A minibinder against a Leucothrix Lcl C-terminal domain-containing protein

We start with a 72-residue minibinder that lays its strands and loops against a mostly loop-built surface of an Lcl C-terminal domain-containing protein from Leucothrix.

The target: MKRPITYFAGLAIALFSGSLAAAQTCHSQLYQHTPTERFVLDGAVAIDKRTNLVWQRCPLGQVWNKSTSQCDFSVIAKNWKEAHDSAPEGWRVPNLKELASISEFSCNFPALNITVFPHLENWSFWTSTVVKRLDLDTAFGTVIGEYPNRAWSIGASSGVNLLDYKTDLKAVRFVKDFLPETK

The starting binder: MKMRAYKVTVYDPENDETYIYYAKEYEGETPQVLAWKTNEDGEITEIITTNSLEELEDYFKKYGYEITIEEL

Computed backbone of the complex, before any changes:
């Protein structure tokens, strides 16, 4: 039984729609918390003037391409410990508050300013924030240590906070403090 | 494909105070609602994640608040 691919015009439309559906969607009535002018863009890094943090513009595994202003290659996902061990000298895994500060809640797919952080892959990102104690319901005896195998991450699609297992593989975006030149 | 956004007005009758949250729905493998609030400096100070707008309403009503959700 021979059927040309054109018999599945819906399939061709689906493939085209699939490509377009990967595009970021933003809502015009939501306030933009991470406008590009908040950052000083310096090649592969972005300096956030509001927080005085310096961010790598590309996640771990990708490499900044100055000719295209894009991140080349693919994300290299790490478990929580490997994420910390993979930090270049002087860089670190951000805590939850730090990573949330660059989330752009007015947008989805991703919830990021993609001019500053040109990354469209749908990853969750590790933070260094762990659950030392969660006392939301003490009637069941929740104590420190019940979450020793979990840490917080942020889903790039919407900016949602996720409590994940440290053995899960997640993306990593490194950060450091802005340090004025010394000497 | 379509992002739906909301203004969420939360009234605390005990203290006669009103708080404004903004919220969005998004379609993924698991539909979710993300709500957030800012301080006077425009910083995000609170983030609430639920599985639906109904759960967001229930979250606030559990603590005695009155809630109105208006689509933007």
């Amino acid at each position: 039984m021979k059927r040309p691919i054109t018999y599945f015009a819906g399939l061709a439309i689906a493939l085209f729609s699939g490509s377009l559906a990967a595009a970021q969607t933003c809502h015009s009535q939501l306030y933009q918390h991470t406008p590009t002018e908040r950052f000083v863009l310096d090649g592969a890094v972005a300096i956030d003037k509001r927080t005085n943090l310096v961010w790598q513009r590309c996640p771990l595994g990708q490499v900044w391409n100055k000719s295209t202003s894009q991140c080349d290659f693919s994300v290299i996902a790490k478990n929580w410990k490997e994420a910390h061990d993979s930090a270049p000298e002087g860089w670190r895994v951000p805590n939850l508050k730090e990573l949330a500060s660059i989330s752009e809640f007015s947008c989805n797919f991703p919830a990021l300013n993609i001019t500053v952080f040109p990354h469209l892959e749908n990853w969750s990102f590790w933070t260094s924030t762990v659950v030392k104690r969660l006392d939301l319901d003490t009637a069941f005896g929740t104590v420190i240590g019940e979450y020793p195998n979990r840490a917080w991450s942020i889903g790039a699609s919407s900016g949602v906070n996720l409590l994940d297992y440290k053995t899960d593989l997640k993306a990593v975006r490194f950060v450091k403090d802005f340090l004025p030149e010394t000497k | 494909m379509k992002m739906r956004a909301y203004k969420v007005t939360v009234y605390d009758p005990e203290n006669d105070e009103t708080y404004i949250y903004y919220a969005k729905e998004y379609e993924g493998e698991t539909p979710q609602v993300l709500a957030w609030k800012t301080n006077e400096d425009g910083e995000i100070t609170e983030i609430i994640t639920t599985n639906s707008l109904e759960e967001l309403e229930d979250y606030f009503k559990k603590y005695g608040y009155e809630i109105t959700i208006e689509e933007l």

Structures and outcomes here are all computed, and every statement about binding comes from a predicted interface, not a measurement.

Binder L34, W36, I44 and I47 gather around target F105, while binder A5, Y22 and W36 meet target L30. Binder M3 lies against target C26, H27 and S106 through N108. Binder K24 hydrogen-bonds to the target backbone at F105, C107 and S158, and also to N108. Each round makes substitutions in the current lead, initially this design.

The opening set, M3I, K24L and Y26F, is worth a look, because it is predicted to impair binding severely. Leucine on strand 2 cannot make the lysine's hydrogen bonds, phenylalanine loses the tyrosine's bond to target S158, and I3 leaves target C26 and H27. The pose shifts, and the lost polar anchoring is a likely cause.

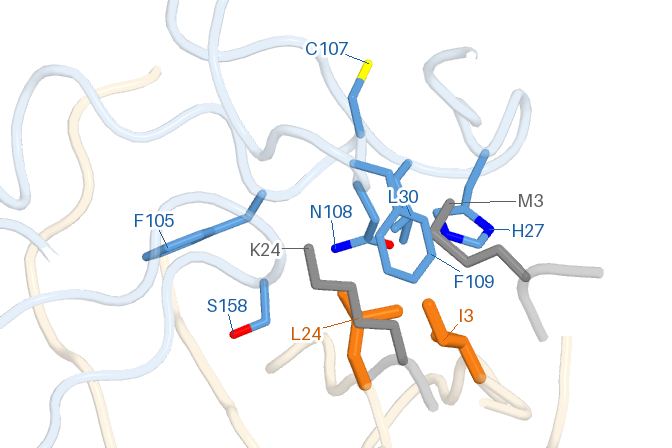
K24L and M3I near target H27, F105, C107 and N108, with old side chains gray, new ones orange and target residues blue. Here and below, any dashes link polar atoms that lie close in one sampled model; the text follows the consensus of the predictions, so the two can differ.

Relative to the current lead, M3L with Y26D gives an equivalent predicted binder. Leucine keeps target C26, H27 and C107, and aspartate takes over the hydrogen bond to target S158, so the ring at 26 seems dispensable. The lead stays.

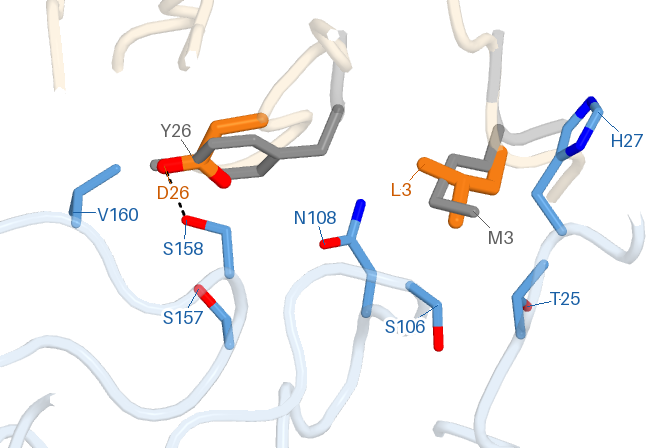
M3L and Y26D near target H27, S106, N108 and S158.

Binding-wise, the M3Q, A5F, E25S variant is modelled as impaired. Q3 trades the methionine's broad packing for a hydrogen bond to target T25 and contact with F109, while S25 makes no steady contact. F5 adds target S106, but its bulk on strand 1 may help displace the binder.

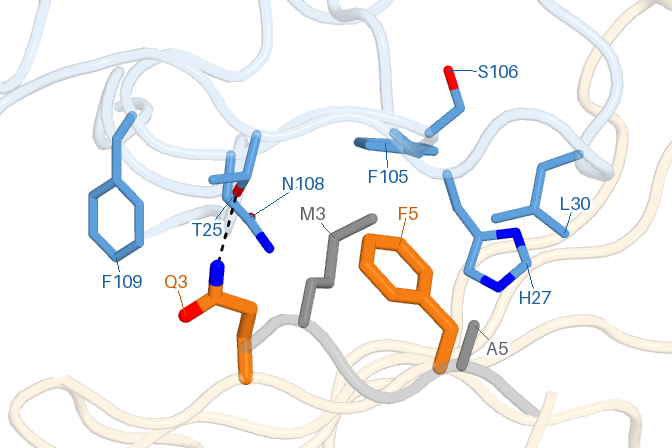
M3Q and A5F near target T25, H27, L30 and S106.

M3F, A5K and K24L deserve attention, because together they sharply weaken predicted binding. No reliable pose emerges, so we cannot read the new contacts. We can only note that the K24 hydrogen-bond donor is gone again.

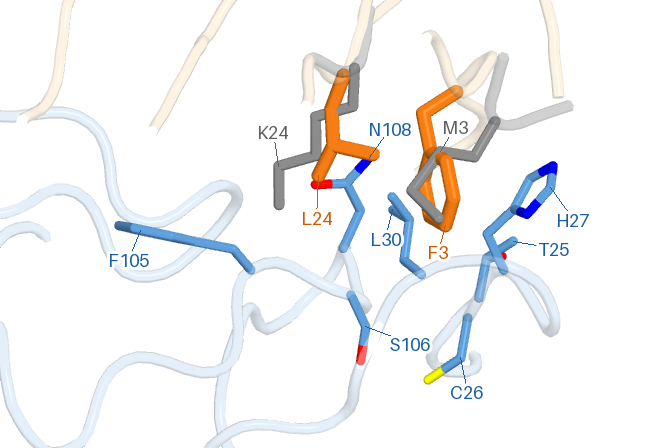
K24L and M3F, with the variant laid onto the earlier design's pose, near target H27, L30, F105 and N108.

Against the current lead, E29L, G42H and E43D make a better predicted binder. H42 keeps the glycine's backbone hydrogen bond to target H33 and adds packing on Y31. D43 forms a salt bridge with target R50 that the longer glutamate lacked, and binder D41 gains a backbone hydrogen bond to R50. L29 has no steady contact, so this loop probably explains the gain. All three carry forward.

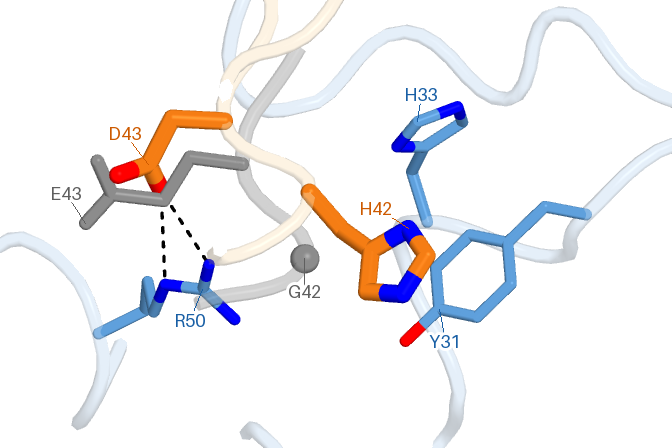
G42H and E43D near target Y31, H33 and R50.

For the I44V, T49S variant, computed binding is improved. V44 keeps target F105 but releases H33, and S49 on strand 4 loses a hydrogen bond to target N161 and most contact with V160. Those losses do not explain a gain, though smaller side chains may let the binder settle differently. This becomes the current lead.

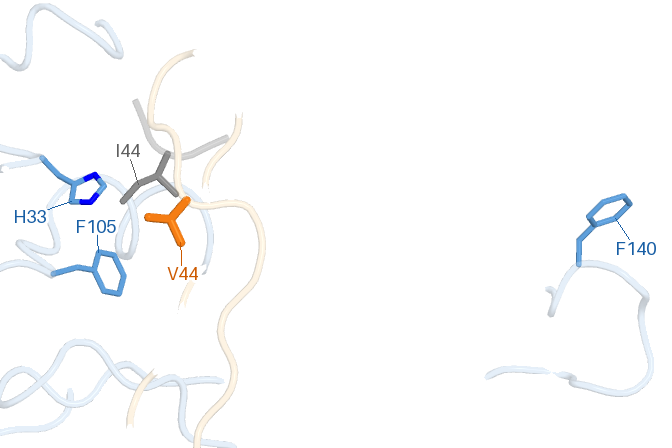
I44V near target H33, F105 and F140.

N15E, T45V and I47T merit a look, because they leave predicted binding about where it is. Binder positions 15 and 45 make no steady contact, and threonine, branched like isoleucine, still rests on target F105. We keep the lead.

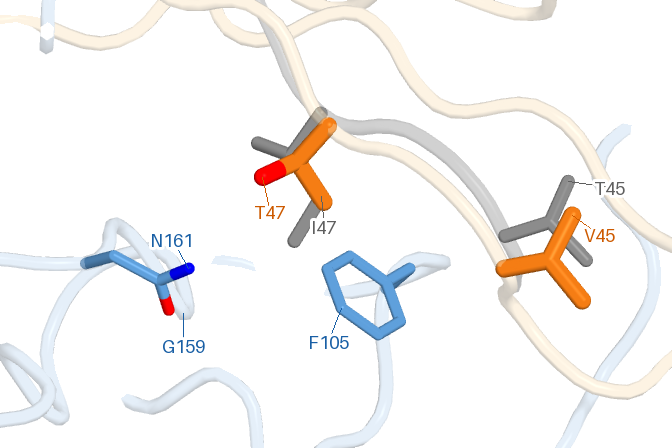
I47T and T45V near target F105, G159 and N161.

Compared with the current lead, M3A, Q32K and L72N make a poorer predicted binder. Alanine only grazes target H27 and N108, where methionine covered a broad patch, and binder K24 loses its bond to the target S158 backbone. K32 stays clear and N72 still meets target Q29, so the shortened residue 3 is the likeliest cause.

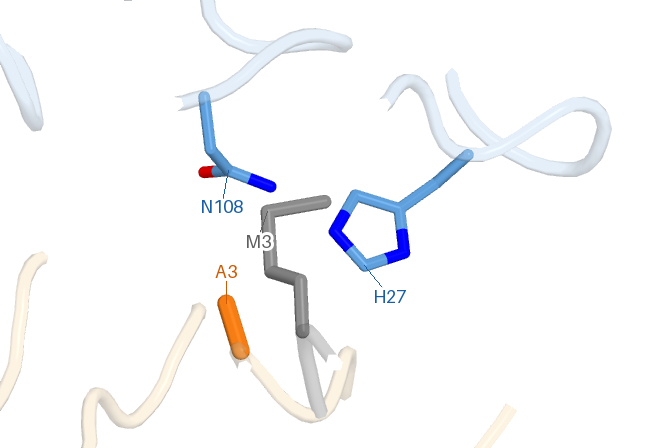
M3A near target H27 and N108, with the old binder laid onto the new pose.

In the Y22F, D43A, N51Y variant, modelled binding is greatly impaired. F22 still contacts target L30 and Y51 just brushes target L11, but alanine cannot form the salt bridge with target R50. That lost charge pair is the clearest suspect.

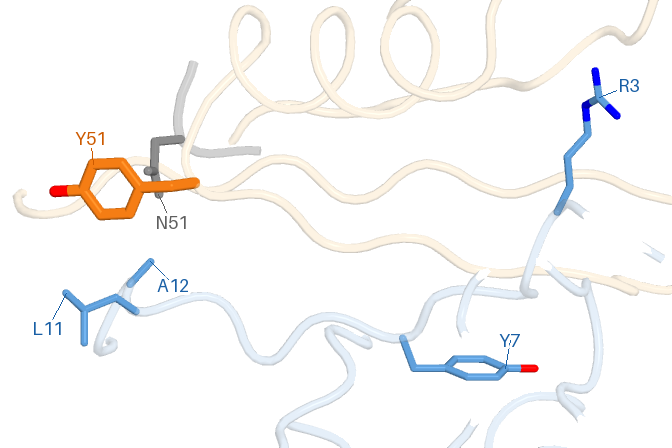
N51Y near target R3, Y7, L11 and A12.

Y26W, Q32P and H42I are worth examining, because they lower predicted binding. W26 lies on target F109, as the tyrosine does in the lead, and P32 stays clear. I42 keeps the backbone bond to target H33 but swaps Y31 for R50, and binder D41 loses its bond to R50, suggesting a disturbed loop.

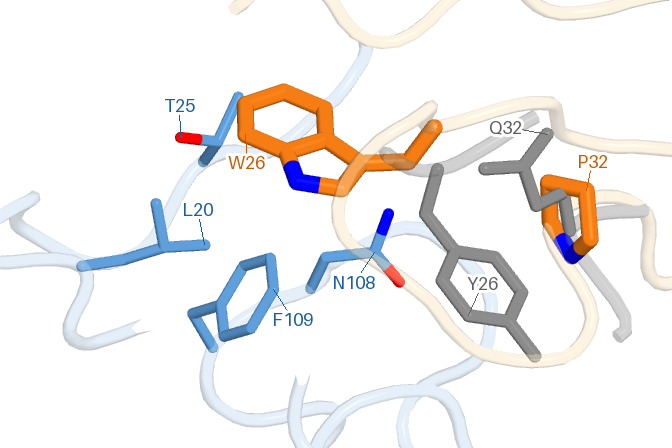
Y26W and Q32P near target T25, N108 and F109, with the old binder laid onto the new pose.

Relative to the current lead, E25Q, Y26D and T68E give a better binder in the model. D26 gives up the ring's packing and only skims target N108 and F109, while Q25 and E68 make no steady contact. The pose shifts, but the contacts offer no clear reason for the gain. All three carry forward.

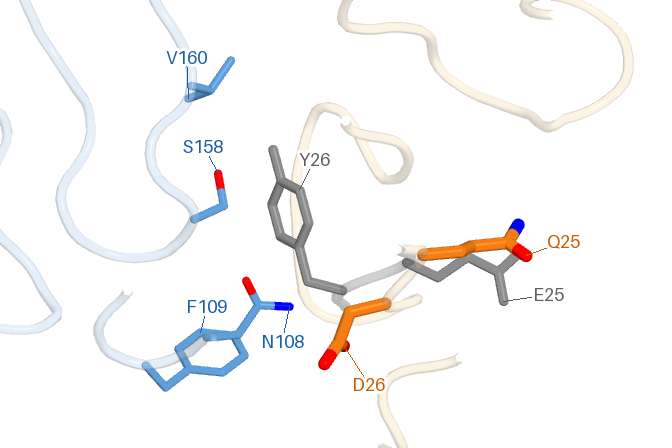
Y26D and E25Q near target N108, F109 and S158.

With A23L, T38V and L72F, expected binding is impaired. L23 and V38 contribute little contact, while the terminal F72 reaches past target Q29 to L30. Binder Y22 loses L30 and M3 loses target H27, so the larger ring may be displacing useful contacts.

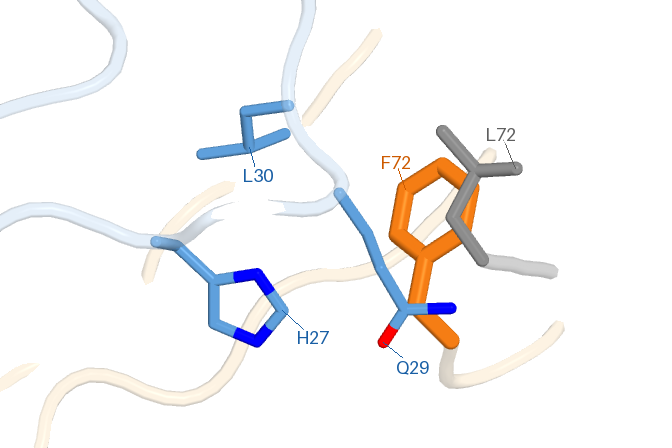
L72F near target H27, Q29 and L30.

Y22W, L34M and L72D reward a look, because they cut predicted binding drastically. W22 largely loses target L30, although M34 on strand 3 extends its contacts to target S158 and G159. D72 puts a charge beside target Q29. Poorer coverage of L30 may contribute, but no substitution is isolated.

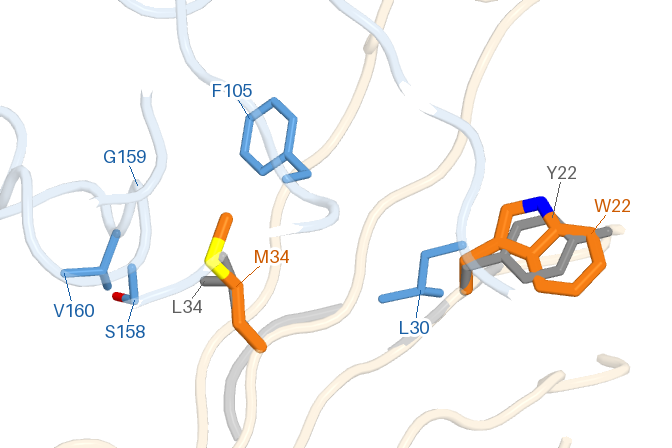
L34M and Y22W near target L30, F105, S158 and V160.

Next to the current lead, D41A, I47V and S49G make an equivalent predicted binder. A41 retains the backbone bond to target R50, V47 still meets target F105, and G49 loses only a marginal touch on target V160. These side chains appear to tolerate trimming, and the lead stands.

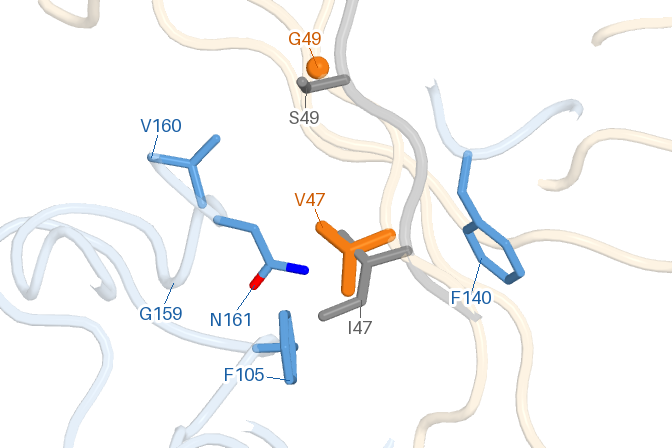
I47V and S49G near target F105, V160 and N161.

Binding-wise, the A5V, A23E, D41S variant is predicted to be much impaired. V5 still touches target H27 and L30, but the pose moves and binder M3 loses H27, perhaps through crowding. E23 makes no steady contact, and S41 loses the backbone bond to target R50.

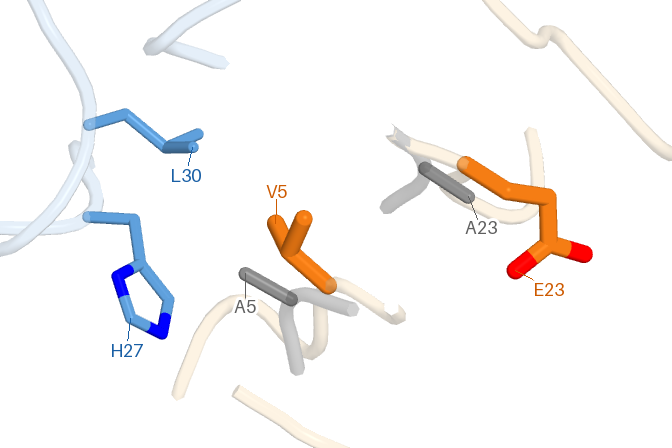
A5V and A23E near target H27 and L30.

A5G, K24R and G28D are instructive, because they strongly impair computed binding. Arginine keeps the charge and the bonds to the target backbone at F105 and S158, yet loses those to C107 and N108, suggesting that lysine's shape matters. G5 exchanges packing on target H27 and L30 for a backbone bond to H27, while D28 settles on target F109.

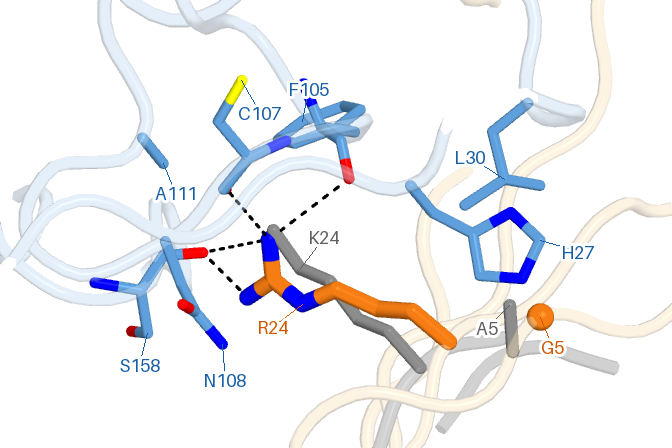
K24R and A5G near target H27, F105, C107 and N108.

Relative to the current lead, D26M, D41L and D43N make a far poorer predicted binder. M26 gains packing on target S158, but L41 loses its bond to target R50, and neutral N43 touches R50 without a salt bridge. Once more, the loosened hold on that arginine is a plausible cause.

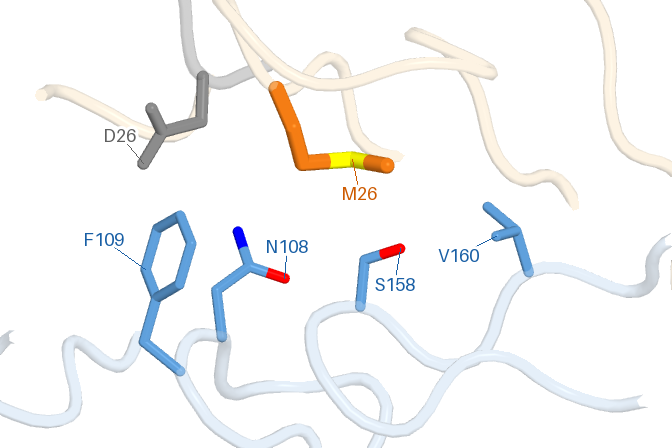
D26M near target N108, F109 and S158.

For the A5N, D41H variant, predicted binding is heavily impaired. N5 keeps target H27 and L30 and even adds a hydrogen bond to H27, while H41 preserves the backbone bond to target R50. The contacts do not explain the drop, though a polar amide may fit poorly against L30.

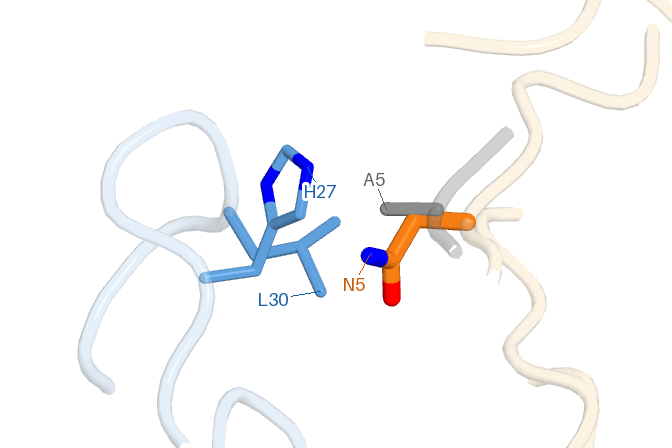
A5N near target H27 and L30.

The best design overall is therefore the current lead, carrying E25Q, Y26D, E29L, G42H, E43D, I44V, T49S and T68E. Its modelled interface is confident, and it is predicted to bind far better than the start.

Its sequence: MKMRAYKVTVYDPENDETYIYYAKQDEGLTPQVLAWKTNEDHDVTEIISTNSLEELEDYFKKYGYEIEIEEL

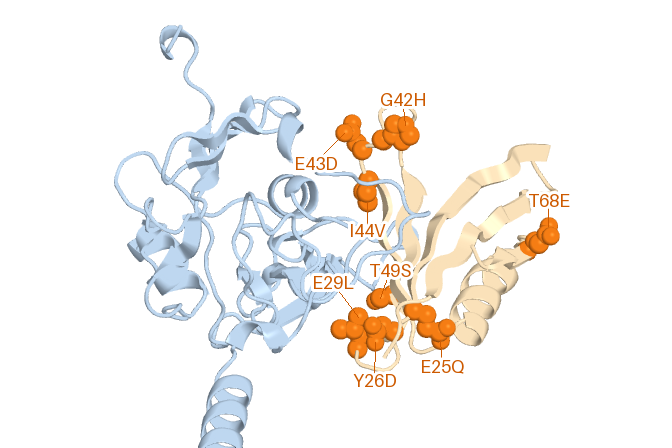
The whole final complex, with the target pale blue, the binder pale orange and side chains that differ from the start as orange spheres.

So what does this target want? Because substitutions come in groups, the preferences at single positions are inferences. The predictions favor lysine at binder position 24, bonding to the target backbone at F105, C107 and S158. They favor aspartate at binder 43 opposite target R50, histidine at 42 against target Y31, and a residue at 41, aspartate or alanine, that preserves the backbone bond to R50.

They also favor covering target F105 and L30 with binder L34, W36 and Y22, supported by modest branched side chains at 44 and 47. Binder position 3 suits methionine or leucine against target C26 and H27, position 5 suits alanine, and leucine at 72 sits by target Q29. Binder positions 26 and 49 can be small. The predictions argue against replacing K24, neutralizing D43, changing A5, or assuming that a bigger side chain with more contacts makes a better design.